Two phenylalanines sit side by side on one helix of the target, and the second of them is the most distinctive feature of this site. The target is bacterial ribonuclease HII, an enzyme that cuts RNA paired with DNA. The binder is a 77-residue minibinder made of three helices.

Target sequence: MNIPENLITETALWQSGMRHICGVDEAGRGPLAGPVVAAAVIFEPQFWIEGVTDSKKLTETKRELFFQKILDGSLAYGVGIVSAAEIDRINIRQATLKAMQTAVAALNIAPEYVLIDGNDAPELAFPHETLVKGDSRSFTIAAASIIAKVTRDRMLLALDRDFPAYGFAQHKGYGTAKHIAAIRQFGPCPEHRRSFLGKILFIQIITFFGTHVCVPYPLLMPACKVRTCANRNQQSCFSPLH

Starting binder sequence: DREEEMERILEELIELPEQYLESFDEDKAKQKKIFERVIEILEGFDPSGLSEEDIEEFEELLEEAKEFYEEMYEENQ

That second phenylalanine is Phe209. In the starting design it meets five binder residues: Ile9, Leu10, Leu13, Leu42 and Phe45. Around it lie target Phe202, Ile205, Ile206, Phe208 and His212, with charged Arg93, Arg194 and Lys199 towards the edges. Structures and binding effects alike are computed from models, and no experiment has tested them. Each variant below is compared with the parent, the best design so far.

## Leucine 21 to tyrosine, glutamate 71 to glutamine

Problem. Residue 21 is on binder helix 1 and residue 71 on helix 3. What happens when the first gains an aromatic ring and the second loses its charge?

Solution. The pair is predicted to be harmless, with no real change, and the parent stays. Tyr21 keeps leucine's contact with target Lys199. Glu71 forms a salt bridge with target Arg194, while Gln71 hardly reaches it, probably because glutamine is uncharged. Binder Met6 also loses target Val213.

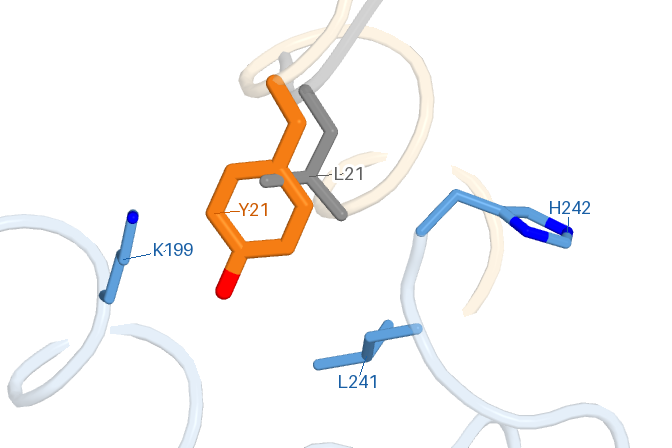
Leucine 21 to tyrosine, old side chain gray and new one orange, with target Lys199, Leu241 and His242 in blue. Only one of the repeated predictions is pictured each time, with dashes for its possible hydrogen bonds; the description keeps to bonds found in a majority of the models.

## Lysine 28 to histidine, phenylalanine 35 to tryptophan

Problem. Both positions are on helix 2. Can a histidine replace the lysine while a larger aromatic replaces the phenylalanine?

Solution. This variant is superior by the score, plainly so, and becomes the new parent. Phe35 touches only target Phe202; Trp35 also meets Gly198, Leu201 and Ile205, as its larger ring system would allow. His28 keeps the side-chain hydrogen bond to the backbone of target Asp88 and adds contact with Arg89. The two mutations are not separated, so neither earns the credit alone.

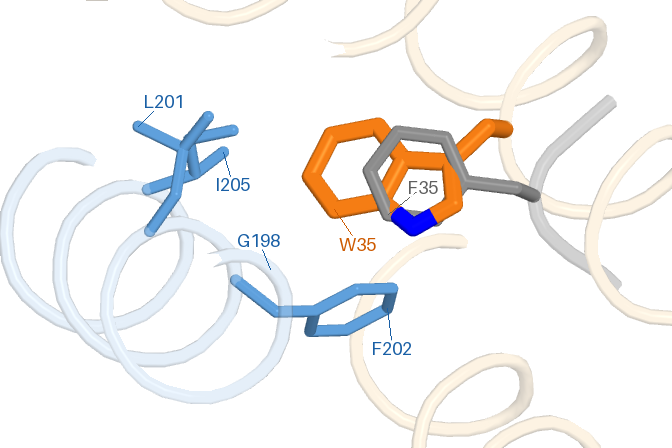
Phenylalanine 35 to tryptophan, gray to orange, with target Gly198, Leu201, Phe202 and Ile205 in blue.

## Glutamate 7 to phenylalanine, aspartate 25 to serine

Problem. Residue 7 is on helix 1, and residue 25 is in the loop after it. Does an aromatic at one offset a lost charge at the other?

Solution. By the score nothing much moves: the pair is predicted to be harmless, and the parent is kept. Phe7 rests against target Val213, just as Glu7 does. Asp25 has a salt bridge with target Arg29 and contacts Ile92 and Arg93; uncharged Ser25 makes only faint contacts. Elsewhere, binder Asp54 gains a hydrogen bond to target His212, while His28 loses its bond to Asp88.

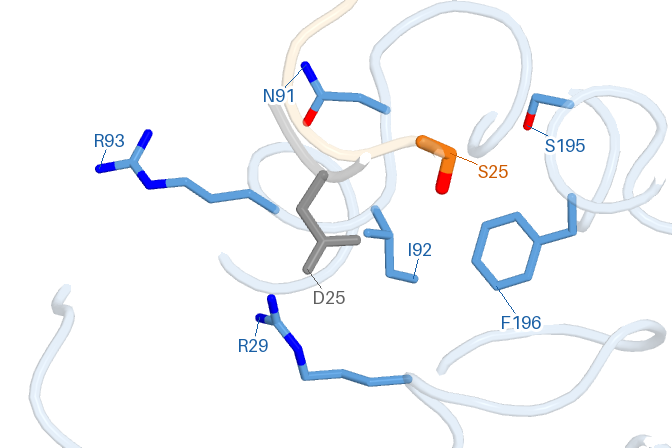
Aspartate 25 to serine, gray to orange, with target Arg29, Asn91, Ile92, Arg93, Ser195 and Phe196 in blue.

## Glutamate 7 to alanine, leucine 50 to isoleucine

Problem. Residue 7 now shrinks to a methyl group, and Leu50, in the loop before helix 3, changes shape but not size. Is either side chain needed as it is?

Solution. Predicted to be harmless, this pair scores level with the parent, which remains. Even Ala7 still touches target Val213. Ile50 has only a weak hold on target Phe208, which Leu50 meets properly, perhaps because its branching differs.

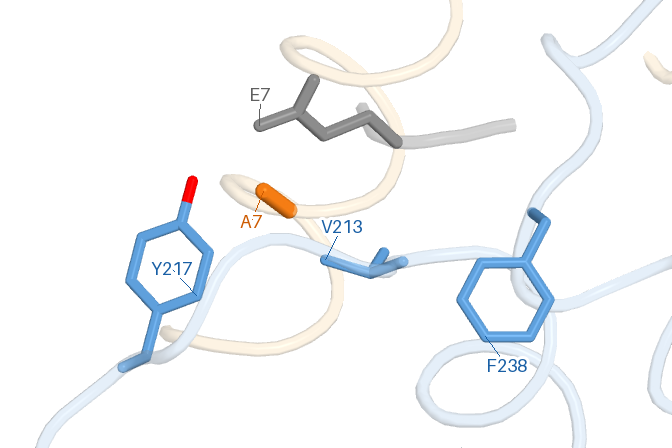
Glutamate 7 to alanine, gray to orange, with target Val213, Tyr217 and Phe238 in blue.

## Glutamate 7 to methionine

Problem. Here residue 7 changes alone, to a long, flexible, apolar side chain. Does more greasy surface help?

Solution. It is predicted to be harmless rather than helpful, so the parent stands. Met7 keeps target Val213 and adds Val215, a natural match for an apolar chain. Yet binder Glu26 and His28 lose their hydrogen bonds to target Asn91 and Asp88, which may cancel the gain.

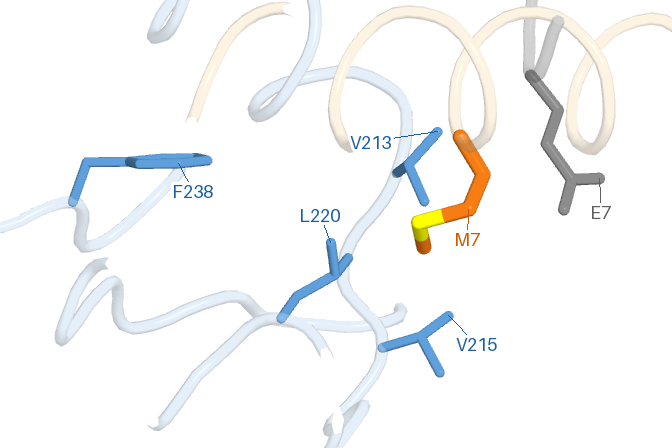
Glutamate 7 to methionine, gray to orange, with target Val213, Val215, Leu220 and Phe238 in blue.

## Phenylalanine 68 to threonine

Problem. Residue 68 is on helix 3. Can a small, partly polar side chain stand in for its aromatic ring?

Solution. No: the mutation is predicted to be harmful, plainly so, and is not carried forward. Phe68 lies against target Gly198 and Leu201, whereas Thr68 only grazes Leu201. Threonine is likely too small to cover this apolar patch.

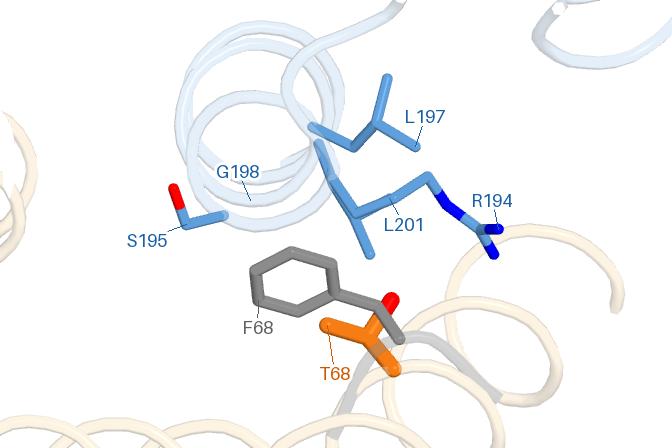
Phenylalanine 68 to threonine, gray to orange, with target Arg194, Ser195, Leu197, Gly198 and Leu201 in blue.

## Glutamate 7 to arginine, phenylalanine 58 to methionine

Problem. Residue 7 reverses its charge, while Phe58, on helix 3, gives up its ring. Does the interface tolerate both?

Solution. It does, by the score: the pair is predicted to be harmless, and the parent is unchanged. Arg7 leaves target Val213 and has only slight contact with Leu219. Met58 keeps target Phe208 but loses Phe209, while an apolar side chain at 58 is preserved.

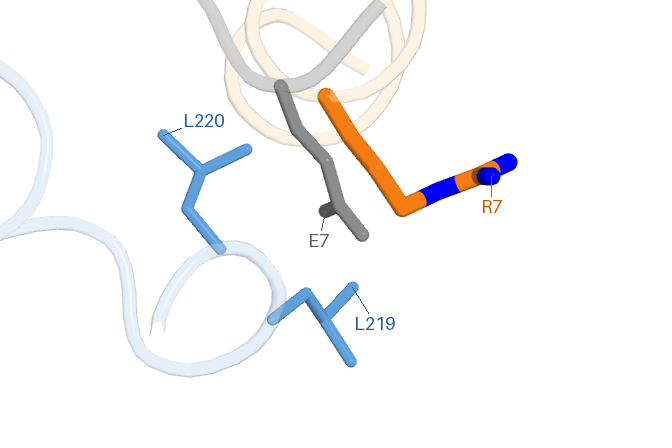
Glutamate 7 to arginine, with the old binder (gray side chain) laid onto the new pose (orange), and target Leu219 and Leu220 in blue.

## Tyrosine 20 to phenylalanine

Problem. Tyr20 is on helix 1. What is its hydroxyl group worth?

Solution. Very little, by the score: its removal is predicted to be harmless, though the parent is retained. Tyr20 touches target Lys199, and Phe20 has no lasting contact with the target. The hydroxyl may favor the charged lysine, but losing that contact carries no visible cost.

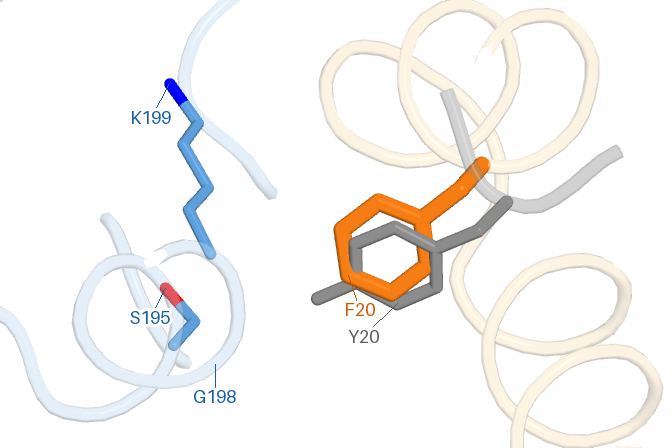
Tyrosine 20 to phenylalanine, gray to orange, with target Ser195, Gly198 and Lys199 in blue.

## Leucine 61 to methionine

Problem. Leu61 is on helix 3. Does swapping one apolar side chain for a more flexible one matter?

Solution. The variant is neither superior nor inferior, and the parent continues. Both residues meet target Gln204, Ile205 and Phe208. The like-for-like chemistry probably explains the tie.

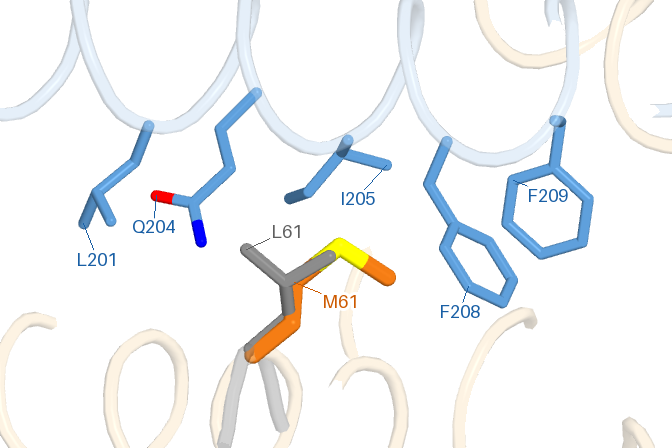
Leucine 61 to methionine, gray to orange, with target Leu201, Gln204, Ile205, Phe208 and Phe209 in blue.

## Proline 17 to arginine

Problem. Residue 17 is on helix 1, facing apolar target residues. Is a long, charged side chain acceptable there?

Solution. It is far superior by the score, a large predicted gain, and arginine 17 is carried forward. Pro17 meets target Phe202 and Ile206; Arg17 keeps both and adds Ile203, perhaps because its long carbon chain can lie along them. Binder Ile14, Tyr20 and Ile34 also gain contacts. These changes are modest, so they do not fully explain so large an effect.

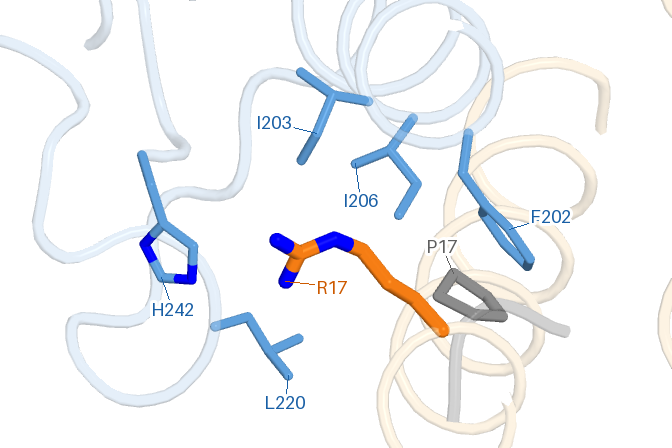
Proline 17 to arginine, gray to orange, with target Phe202, Ile203, Ile206, Leu220 and His242 in blue.

## Isoleucine 9 to leucine, glutamate 11 to alanine

Problem. Both residues are on helix 1. One mutation shifts a methyl group; the other removes a charge. Does the score notice?

Solution. Hardly: the pair is predicted to be harmless, and the parent stays. Leu9 holds target Phe209 as Ile9 does, and residue 11 has no steady contact in either form.

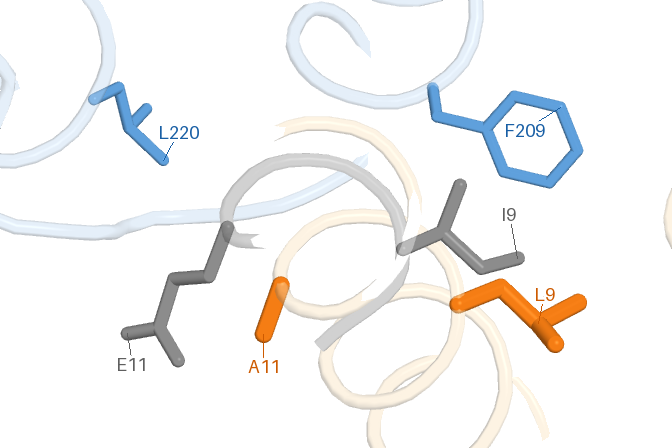
Isoleucine 9 to leucine and glutamate 11 to alanine, gray to orange, with target Phe209 and Leu220 in blue.

## Leucine 50 to phenylalanine

Problem. Loop residue 50 now becomes aromatic. Does a larger side chain do more here?

Solution. It makes more contact but scores no better; the mutation is predicted to be harmless and is left out. Leu50 meets target Phe208, and Phe50 adds His212, as a bigger ring might.

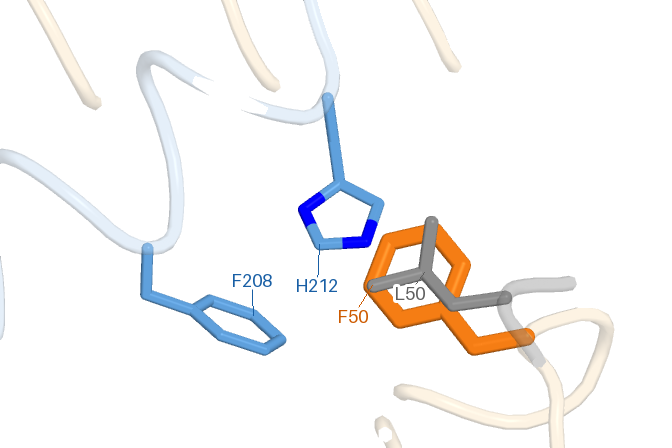
Leucine 50 to phenylalanine, gray to orange, with target Phe208 and His212 in blue.

## Methionine 72 to isoleucine

Problem. Residue 72 is near the end of helix 3. Does a shorter, branched side chain suit it?

Solution. Yes, this mutation is predicted to be helpful, a plain gain, and joins the parent. Both side chains touch target Arg194 and Ser195, so the contacts do not explain the improvement. Isoleucine's lower flexibility might contribute.

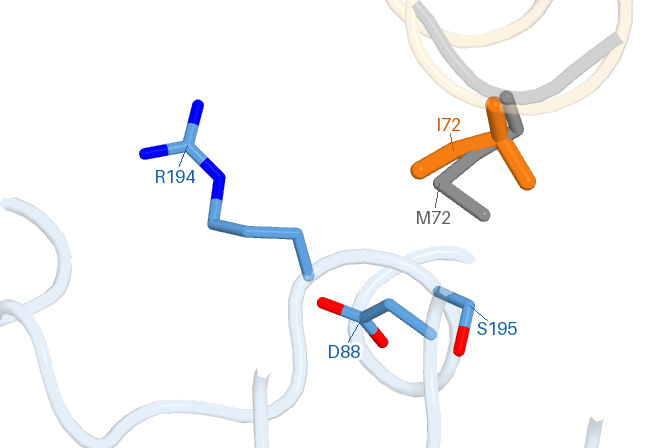
Methionine 72 to isoleucine, gray to orange, with target Asp88, Arg194 and Ser195 in blue.

## Glutamate 26 to aspartate, phenylalanine 45 to tryptophan

Problem. Both residues are in loops. One acid shortens, and one aromatic grows. What does the pair do?

Solution. It is superior by the score, plainly so, and both mutations enter the parent. Glu26 only brushes target Asn91; Asp26 forms a hydrogen bond to it through its backbone and also contacts Arg93, a fitting neighbor for an acid. Phe45 touches target Phe209, and the larger Trp45 reaches Phe208 too. This variant cannot divide the credit.

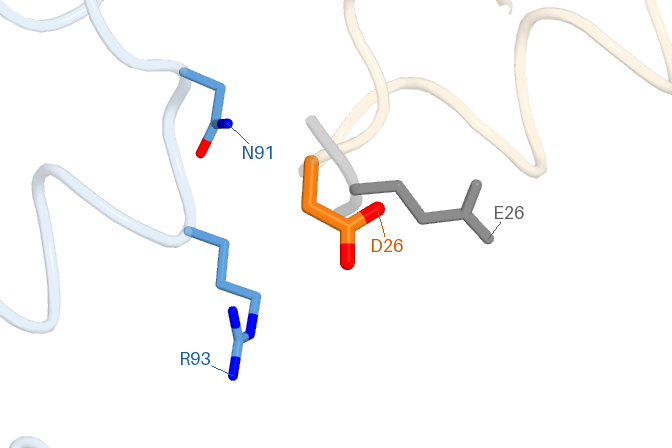
Glutamate 26 to aspartate, gray to orange, with target Asn91 and Arg93 in blue.

## Aspartate 26 to glutamate

Problem. Residue 26 returns to glutamate while tryptophan 45 stays. Does the shorter acid matter by itself?

Solution. It appears to: the reversal is predicted to be harmful, plainly so, and aspartate is kept. Glu26 retains the backbone hydrogen bond to target Asn91 but loses contact with Arg93. Binder Asp25 also loses its backbone-to-backbone hydrogen bond with Arg93. The charge is the same, so side-chain length is the likely cause.

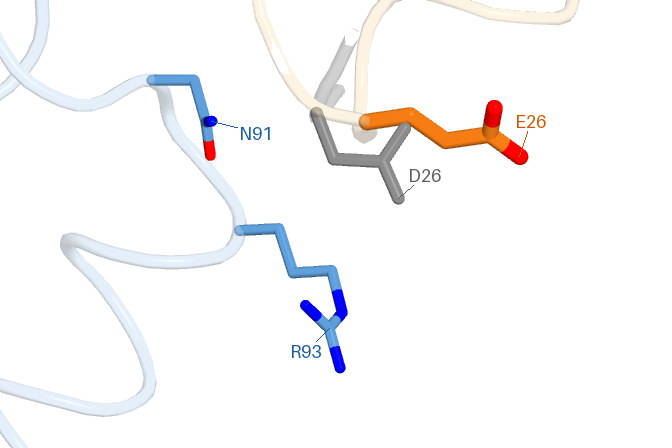
Aspartate 26 to glutamate, gray to orange, with target Asn91 and Arg93 in blue.

## Arginine 17 to tryptophan, phenylalanine 68 to aspartate

Problem. Helix 1 swaps a charge for a large aromatic, and helix 3 does the reverse. Is the exchange even?

Solution. Far from it: the variant is far inferior by the score, and the parent remains. Trp17 keeps target Phe202, Ile203 and Ile206 and adds Lys199. Asp68 gains a salt bridge with target Arg194 but gives up Ser195, Gly198 and Leu201. A charged side chain probably covers that apolar patch poorly, though the share of each mutation is unknown.

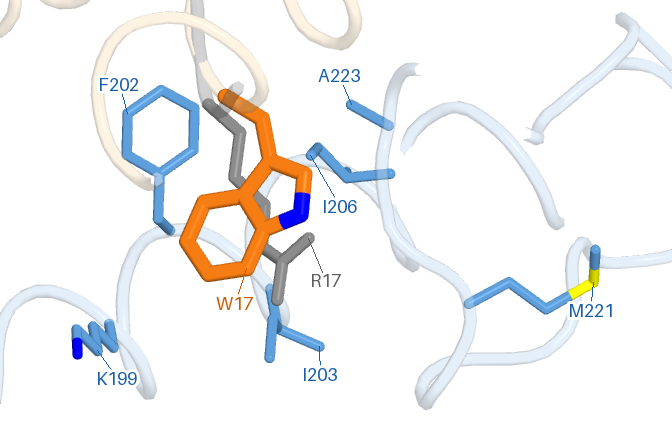
Arginine 17 to tryptophan, with the old binder (gray side chain) laid onto the new pose (orange), and target Lys199, Phe202, Ile203, Ile206, Met221 and Ala223 in blue.

## Leucine 50 to isoleucine

Problem. This loop mutation, seen earlier beside alanine 7, now stands alone. Does it count?

Solution. Again it is predicted to be harmless, and leucine stays. Leu50 meets target Phe208 and His212; Ile50 keeps only His212. The lost contact has no clear cost.

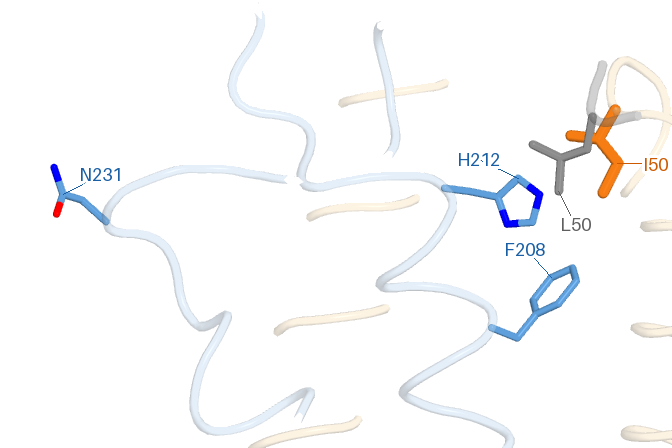
Leucine 50 to isoleucine, gray to orange, with target Phe208, His212 and Asn231 in blue.

## Phenylalanine 24 to leucine

Problem. Phe24 is near the end of helix 1. Is an apolar side chain enough, or is the ring needed?

Solution. The ring seems to be needed: leucine is predicted to be harmful, plainly so, and is rejected. Phe24 meets target Ser195, Phe196 and Lys199, while Leu24 keeps only Lys199, probably because it is smaller. A new salt bridge from binder Asp26 to target Arg93 does not make up for this.

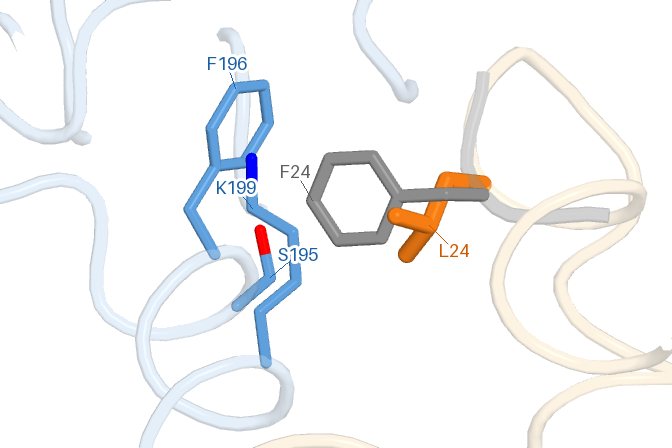
Phenylalanine 24 to leucine, gray to orange, with target Ser195, Phe196 and Lys199 in blue.

## What this target wants from a binder

The best design carries histidine 28, tryptophan 35, arginine 17, isoleucine 72, aspartate 26 and tryptophan 45. It is predicted to be far superior to the start, with a confidently modeled interface.

Final binder sequence: DREEEMERILEELIELREQYLESFDDDHAKQKKIWERVIEILEGWDPSGLSEEDIEEFEELLEEAKEFYEEIYEENQ

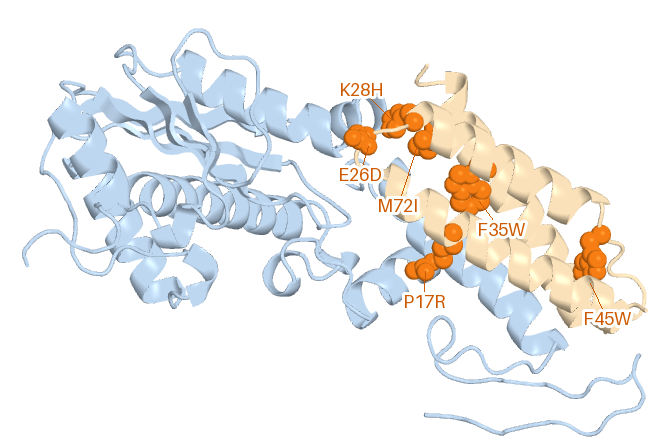
The whole final complex, target pale blue and binder pale orange, with side chains that differ from the start as orange spheres.

The predictions favor an apolar, largely aromatic core over target Phe202, Ile205, Phe208 and Phe209. Phenylalanine is favored at 24 and 68: leucine at 24 and threonine at 68 are both predicted to be harmful, and aspartate at 68 belongs to a much worse pair. Tryptophan at 35 and 45 widens contact, but each arrived with a partner, so its own value is uncertain.

Arginine at 17 brings the largest single predicted gain. Tryptophan there is unproven, since it was tried only alongside aspartate 68. Isoleucine is preferred to methionine at 72, for reasons the contacts do not show. Near target Arg93, aspartate at 26 is preferred to the longer glutamate.

Other positions are forgiving. Residue 7 accepts varied side chains, residue 50 accepts isoleucine or phenylalanine, residue 61 accepts methionine, and residue 20 does without its hydroxyl. Extra contacts at 7 or 50 bring no predicted benefit. The main thing to avoid is a small or charged side chain at 68, where a new salt bridge does not rescue the variant that loses the ring.